Client: Which surface does this nanobody cover on its target, an SCP2 domain-containing protein from Myxococcota?

The target sequence is: MPDAQTSFTQNIPKSIESDLDKARAVDAVFLFRVNGDGGGVWTVNMKDDPGVSEGDSGNAECTIELSTDDWKAMSEKPASAMQLFLQGKIKVTGNALLATKLQSVIG

The starting nanobody is: QLQLVESGGGLVQAGGSLRLSCTASGFASTMGWFRQGPGKEREFVASIRSGGGSTNYADSVKGRFTISRDNAKNTLYLQMNSLKSEDTAVYYCAARNRPRLYVRKVEDYYEYWGKGTRVTVSS

In silico complex, binder last:
Amino acid sequence: MPDAQTSFTQNIPKSIESDLDKARAVDAVFLFRVNGDGGGVWTVNMKDDPGVSEGDSGNAECTIELSTDDWKAMSEKPASAMQLFLQGKIKVTGNALLATKLQSVIG
Amino acid sequence: QLQLVESGGGLVQAGGSLRLSCTASGFASTMGWFRQGPGKEREFVASIRSGGGSTNYADSVKGRFTISRDNAKNTLYLQMNSLKSEDTAVYYCAARNRPRLYVRKVEDYYEYWGKGTRVTVSS
């Protein structure tokens, strides 16, 4: 059920608020590009100022790109993130090591 | 109400350096620098948390600019090296004390703003 709009505008912000220390421990800023109908671009700060902003704030260390369908699949089954990455459905650029922290961002 | 006053702007040749300062009237948990070039929207430059160590930089300035702060003096600094004509802008000091969890643009995280200091980089 968690589409990209709900995830980034509601669920991820609420998750960050529920445990700010956990969010800061990720120690990274991510850019998400979710392509397709119902998608968008969001910057997720899990570092100095945990929170979510619309668009590209220009300070992301890791960019995660995927379709709206793959976002929905991954958000419903977060453990599938590695499989989606290996299948080439999740494109990672920048500091790719930070992508290993993706499950901490999604929940 | 937190007051922020920038200083240190001026004219500098490309390849040169400049240090900006911003004095705050009190404590801020996060401080940062934004800039607005001619005909452009305001953009994030760098930020630093009060606890030290946690900094963030826009890709366009990484490796050339260094943000720092002196909490005892409530003063924020931006050391700008290897300046380029693209760095020409009004530079704004910004500050916040409470996180905002969702914003429509990154500058909306920040509650307090200075009036800016102009930096012109000539070729």

Consultant: It covers an exposed strand, the helical surface beside it and neighboring acidic loops. The structures and outcomes here are all predictions, with no binding measurements behind them. Residues are numbered sequentially along each chain, not by an antibody scheme.

Client: Taking the best design so far as the parent sequence, what does Y102A+R104F do?

Consultant: It is predicted to diminish binding. The binder's Y102 lies against target F8, T9, P13 and V52 and hydrogen-bonds to W42 and E54, while binder R104 forms a salt bridge with E54. The variant cannot be placed reliably, and the pair does not separate the two changes' effects.

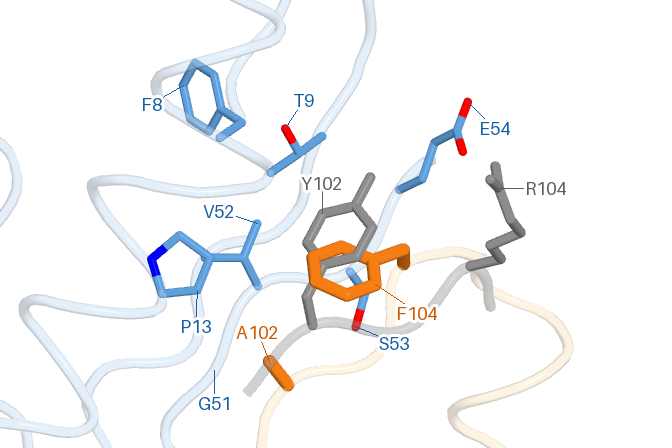
Y102A+R104F is shown near target F8, P13 and E54, with old side chains gray, new ones orange and target residues blue. Only one of the repeated predictions is pictured each time, with dashes for its possible hydrogen bonds; the description keeps to bonds found in a majority of the models.

Client: What about Y102N alone?

Consultant: Predicted affinity is lower. No dependable pose emerges, but asparagine is probably too small and polar to cover the patch under the tyrosine ring.

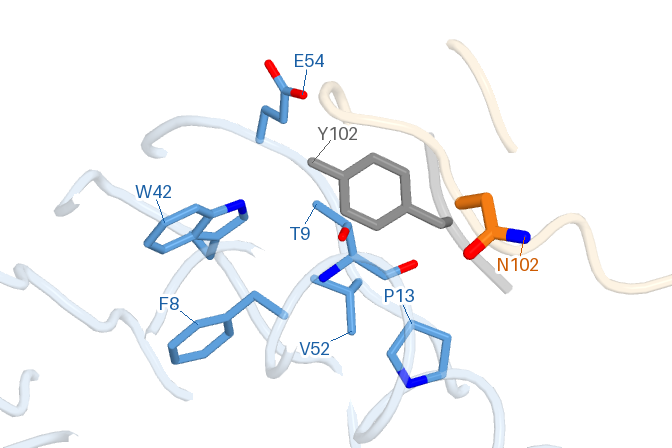
Y102N is overlaid on the parent's pose, near target F8, P13, W42 and E54.

Client: And R104A?

Consultant: That variant is less likely to bind, by the model. Its placement is also uncertain, though alanine cannot pair with target E54, which suggests that arginine's charge or reach matters.

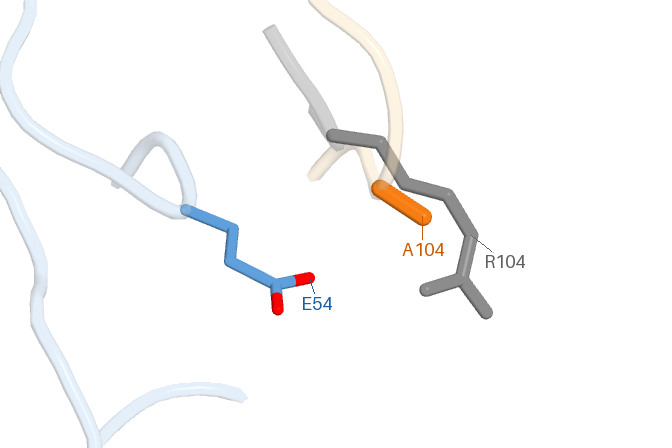
R104A is shown beside target E54.

Client: How does L101F fare?

Consultant: It is predicted to boost binding greatly. Leucine rests only against target E17, whereas phenylalanine also reaches P13, I16 and L20 and keeps the backbone hydrogen bond with V52. The larger ring seems to fill a nonpolar patch on the helical surface. This variant becomes the parent sequence.

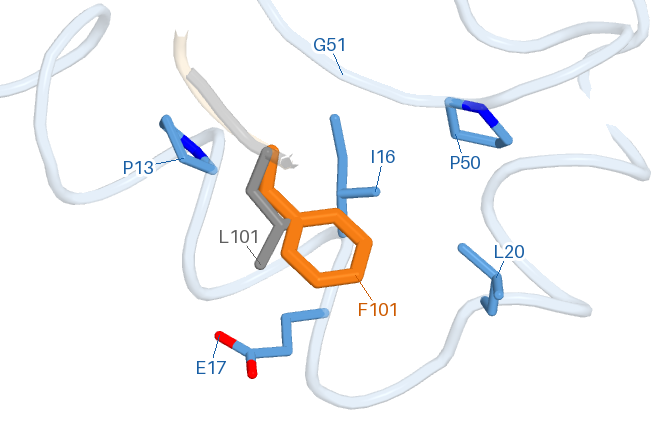
L101F is shown with target P13, I16, E17 and L20.

Client: What happens with V106T?

Consultant: Predicted affinity falls. Threonine keeps valine's contact with target S57 and adds a hydrogen bond to S53. That bond may not repay the cost of taking a hydroxyl out of water.

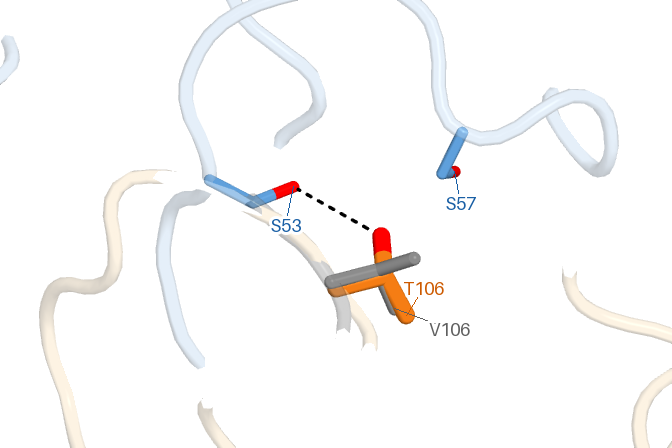
V106T is shown near target S53 and S57.

Client: And Y109R?

Consultant: Predicted affinity is higher, so R109 joins the parent sequence. Tyrosine hydrogen-bonds to the backbone of target G51 and V52. Arginine instead bonds to the backbone of target D49 and forms a salt bridge with its side chain. Matching this acidic loop's charge plausibly outweighs the lost bonds, including one from binder T30 to D49.

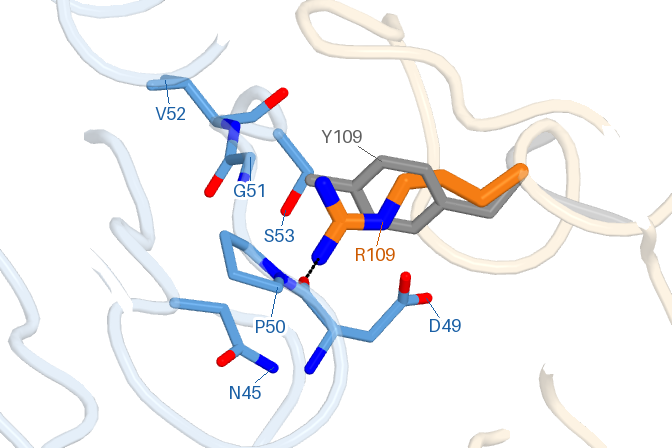
Y109R is shown with target D49, G51 and V52.

Client: What does T30R+R109N do?

Consultant: By the model, it is far less likely to bind. Where T30 only rests on target D49, R30 forms salt bridges with D48 and D49, but also approaches the target's positive R24. Binder N109 gives up the salt bridge and hardly reaches D49. Either change, or both, could be responsible.

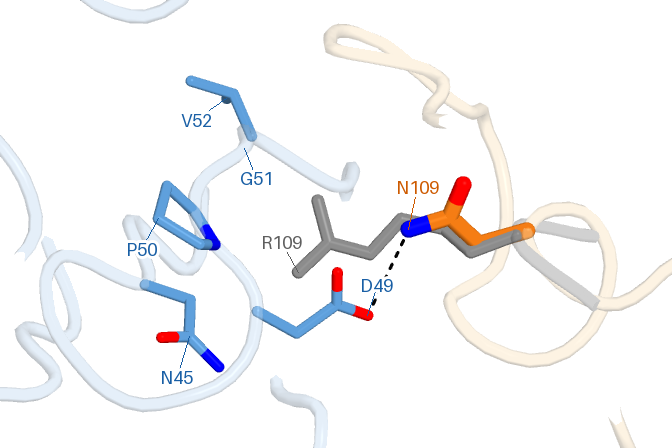
The R109N change is shown near target D49, P50 and G51.

Client: How about N56L?

Consultant: It is predicted to diminish binding sharply. Asparagine hydrogen-bonds to target N59; leucine touches V29, D48 and N59 but cannot make that bond. Broader nonpolar contact appears a poor substitute among these polar loops.

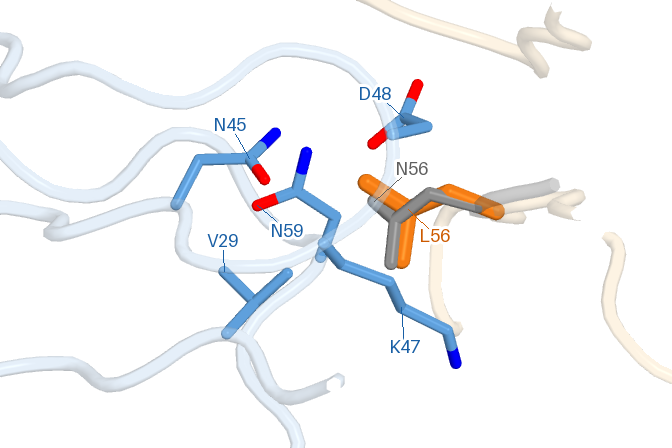
N56L is shown with target V29, D48 and N59.

Client: And F101P+Y102F?

Consultant: Predicted affinity is about the same, so the parent sequence stays. Proline loses target I16 and L20, while F102 keeps T9, P13 and V52 but loses F8 and the hydrogen bonds to W42 and E54. Elsewhere, binder R109 loses a hydrogen bond, while T30, N56 and Y110 gain bonds to the target's loops. These may compensate, but the contacts do not fully explain the tolerance.

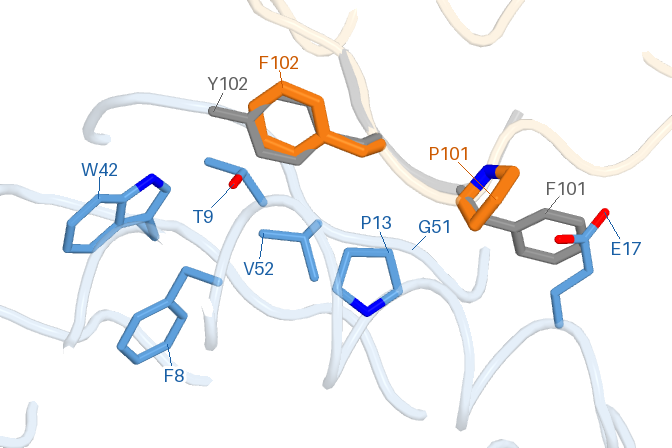
F101P+Y102F is shown near target P13, E17, W42 and V52.

Client: What does I48K do?

Consultant: It leaves predicted binding essentially unchanged and is not kept. Both isoleucine and lysine only graze target D48.

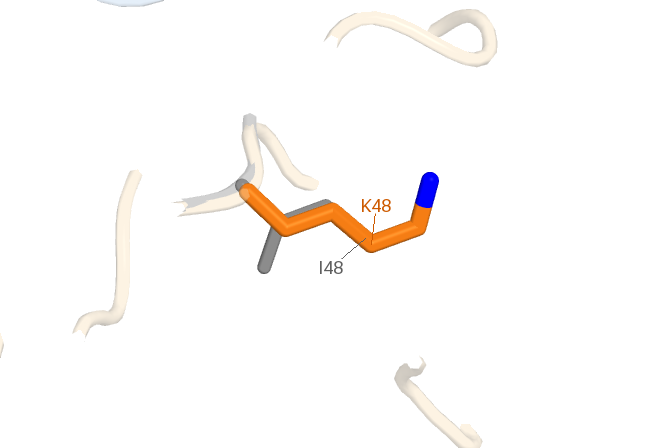
I48K is shown with no target residue close enough to draw.

Client: And T55N?

Consultant: The variant is about as likely to bind, by the model, so T55 stays. Either side chain makes only marginal contact around target K47. The neighboring binder S54 trades contact with target D48 for K47 and a hydrogen bond to D27, with no evident net benefit.

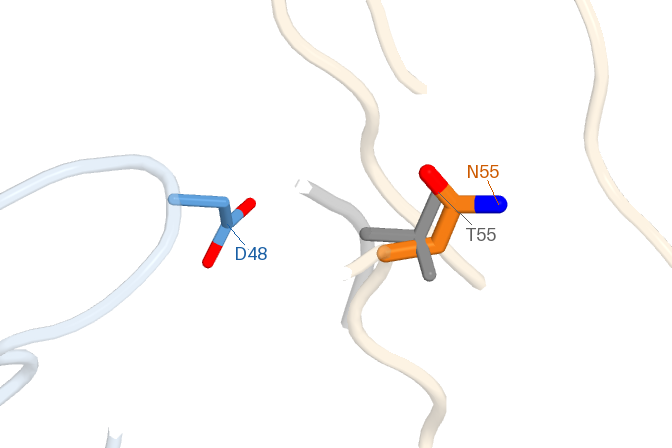
T55N is shown beside target D48.

Client: What about I48K+R49Y?

Consultant: Predicted affinity is much higher, and both changes enter the parent sequence. Binder R49 sits against target R24, positive beside positive. Tyrosine instead hydrogen-bonds to R24 and lies against both it and target D48. Binder K48 gains a backbone hydrogen bond to D48, and binder T30, N56 and R96 add bonds to the target's backbone. Since I48K alone makes little difference, R49Y probably drives the gain, perhaps by relieving repulsion, though the two may cooperate.

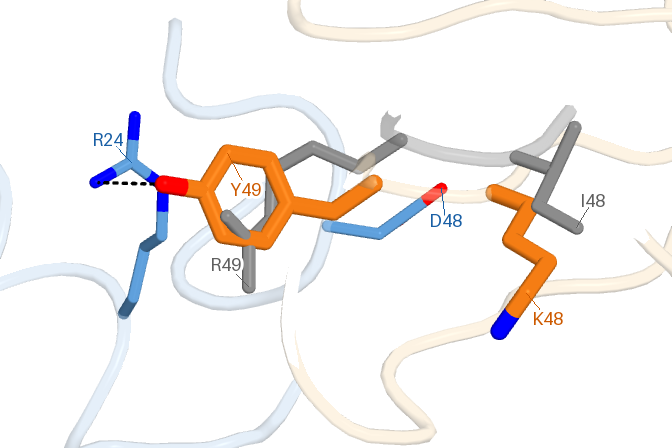
I48K+R49Y is shown with target R24 and D48.

Client: How does F101R compare?

Consultant: It is predicted to diminish binding greatly. Arginine gains a salt bridge with target E17 but loses I16 and L20, and hydrogen bonds from binder K48 and Y49 disappear. The proline variant also lacks those helix contacts without this penalty, so placing a charge by the nonpolar patch may be part of the cost.

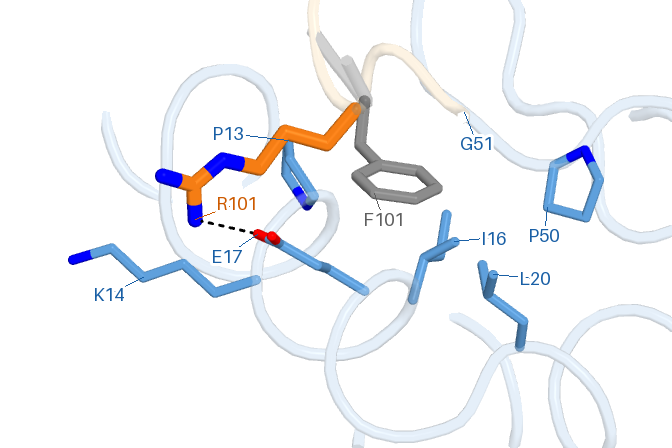
F101R is shown with target P13, I16, E17 and L20.

Client: What does Y102N do in this parent sequence?

Consultant: Predicted affinity is much lower. Asparagine touches target T9 and P13 and bonds to T9's backbone, but loses F8, W42, V52 and E54. Several binder hydrogen bonds to target D48 also vanish. Set beside the tolerated variant containing F102, this suggests that the ring matters more than the hydroxyl.

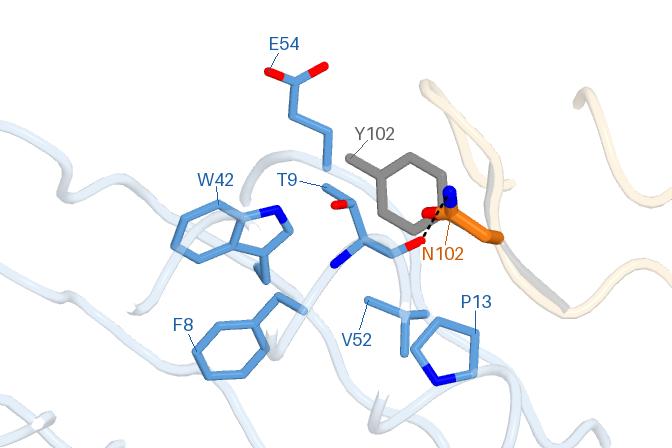
Y102N is shown among target F8, T9, P13, W42, V52 and E54.

Client: And T55Q?

Consultant: Predicted binding holds steady, and the parent sequence stands. Both residues hydrogen-bond to target K47 through their backbone, which may be why the side chain matters little.

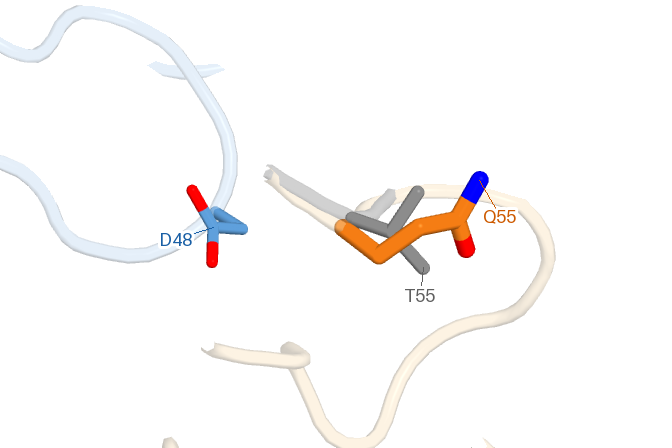
T55Q is shown near target D48.

Client: What happens with N56M?

Consultant: The model makes this variant far less likely to bind. Methionine spreads across target V29, K47, D48 and N59 but forfeits the hydrogen bonds to N59's side chain and backbone. Binder T30 and K48 also lose bonds to target D48. As with leucine, the likely problem is removing a well-placed polar group.

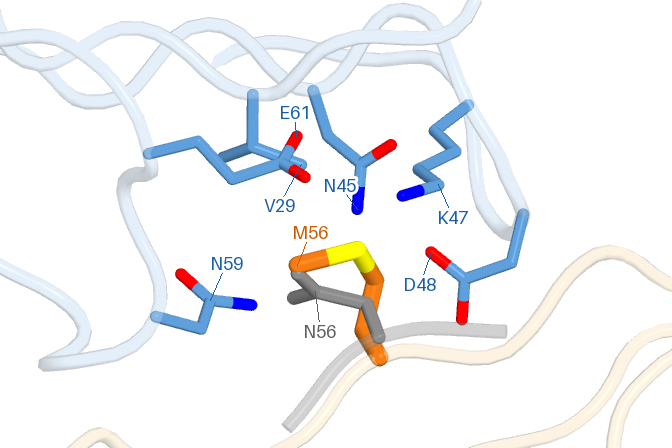
N56M is shown with target V29, K47, D48 and N59.

Client: And V103I?

Consultant: Predicted affinity drops steeply. Both residues pair backbone to backbone with target V52 and E54 and rest on S53, so the local contacts do not explain it. Elsewhere, binder K48 and S54 lose bonds to target D48 and binder R96 nears target R24, although binder R109 gains backbone partners. The extra bulk may shift how the nanobody sits.

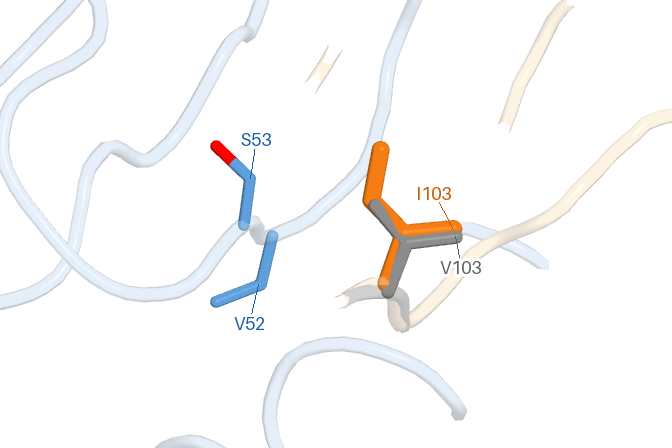
V103I is shown beside target V52 and S53.

Client: Which design ranks highest overall?

Consultant: The one carrying I48K+R49Y+L101F+Y109R, with much higher predicted affinity than the start and a confidently modelled interface.

Its sequence is: QLQLVESGGGLVQAGGSLRLSCTASGFASTMGWFRQGPGKEREFVASKYSGGGSTNYADSVKGRFTISRDNAKNTLYLQMNSLKSEDTAVYYCAARNRPRFYVRKVEDRYEYWGKGTRVTVSS

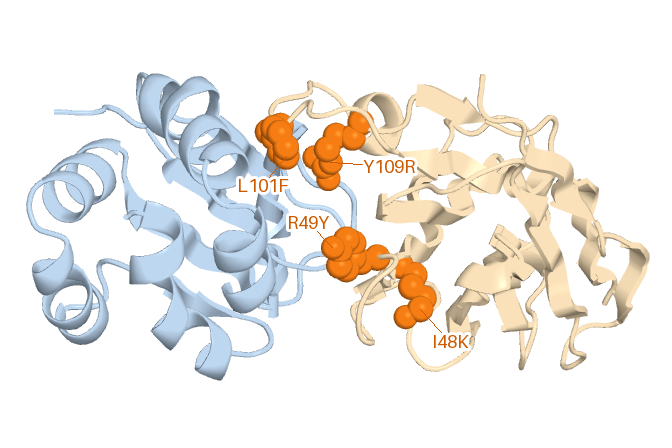
The whole complex is shown with the target pale blue, the binder pale orange and side chains that differ from the start as orange spheres.

Client: What does this target want from a binder?

Consultant: The predictions favor a binder loop that pairs with the target's strand at V52 and E54. In that loop, they favor F101 against the nonpolar helical patch, an aromatic ring at 102, a compact valine at 103 and R104 opposite target E54, with valine nearby at 106. Around the target's loops, they favor polar partners: binder R109 alongside R96 at target D49, binder N56 at target N59, and an uncharged Y49 against target R24 and D48.

Binder positions 48 and 55 tolerate the changes tried. The predictions argue against a positive charge near target R24 and, on the binder, against arginine at 101, a small side chain at 102, extra bulk at 103 and a nonpolar residue at 56.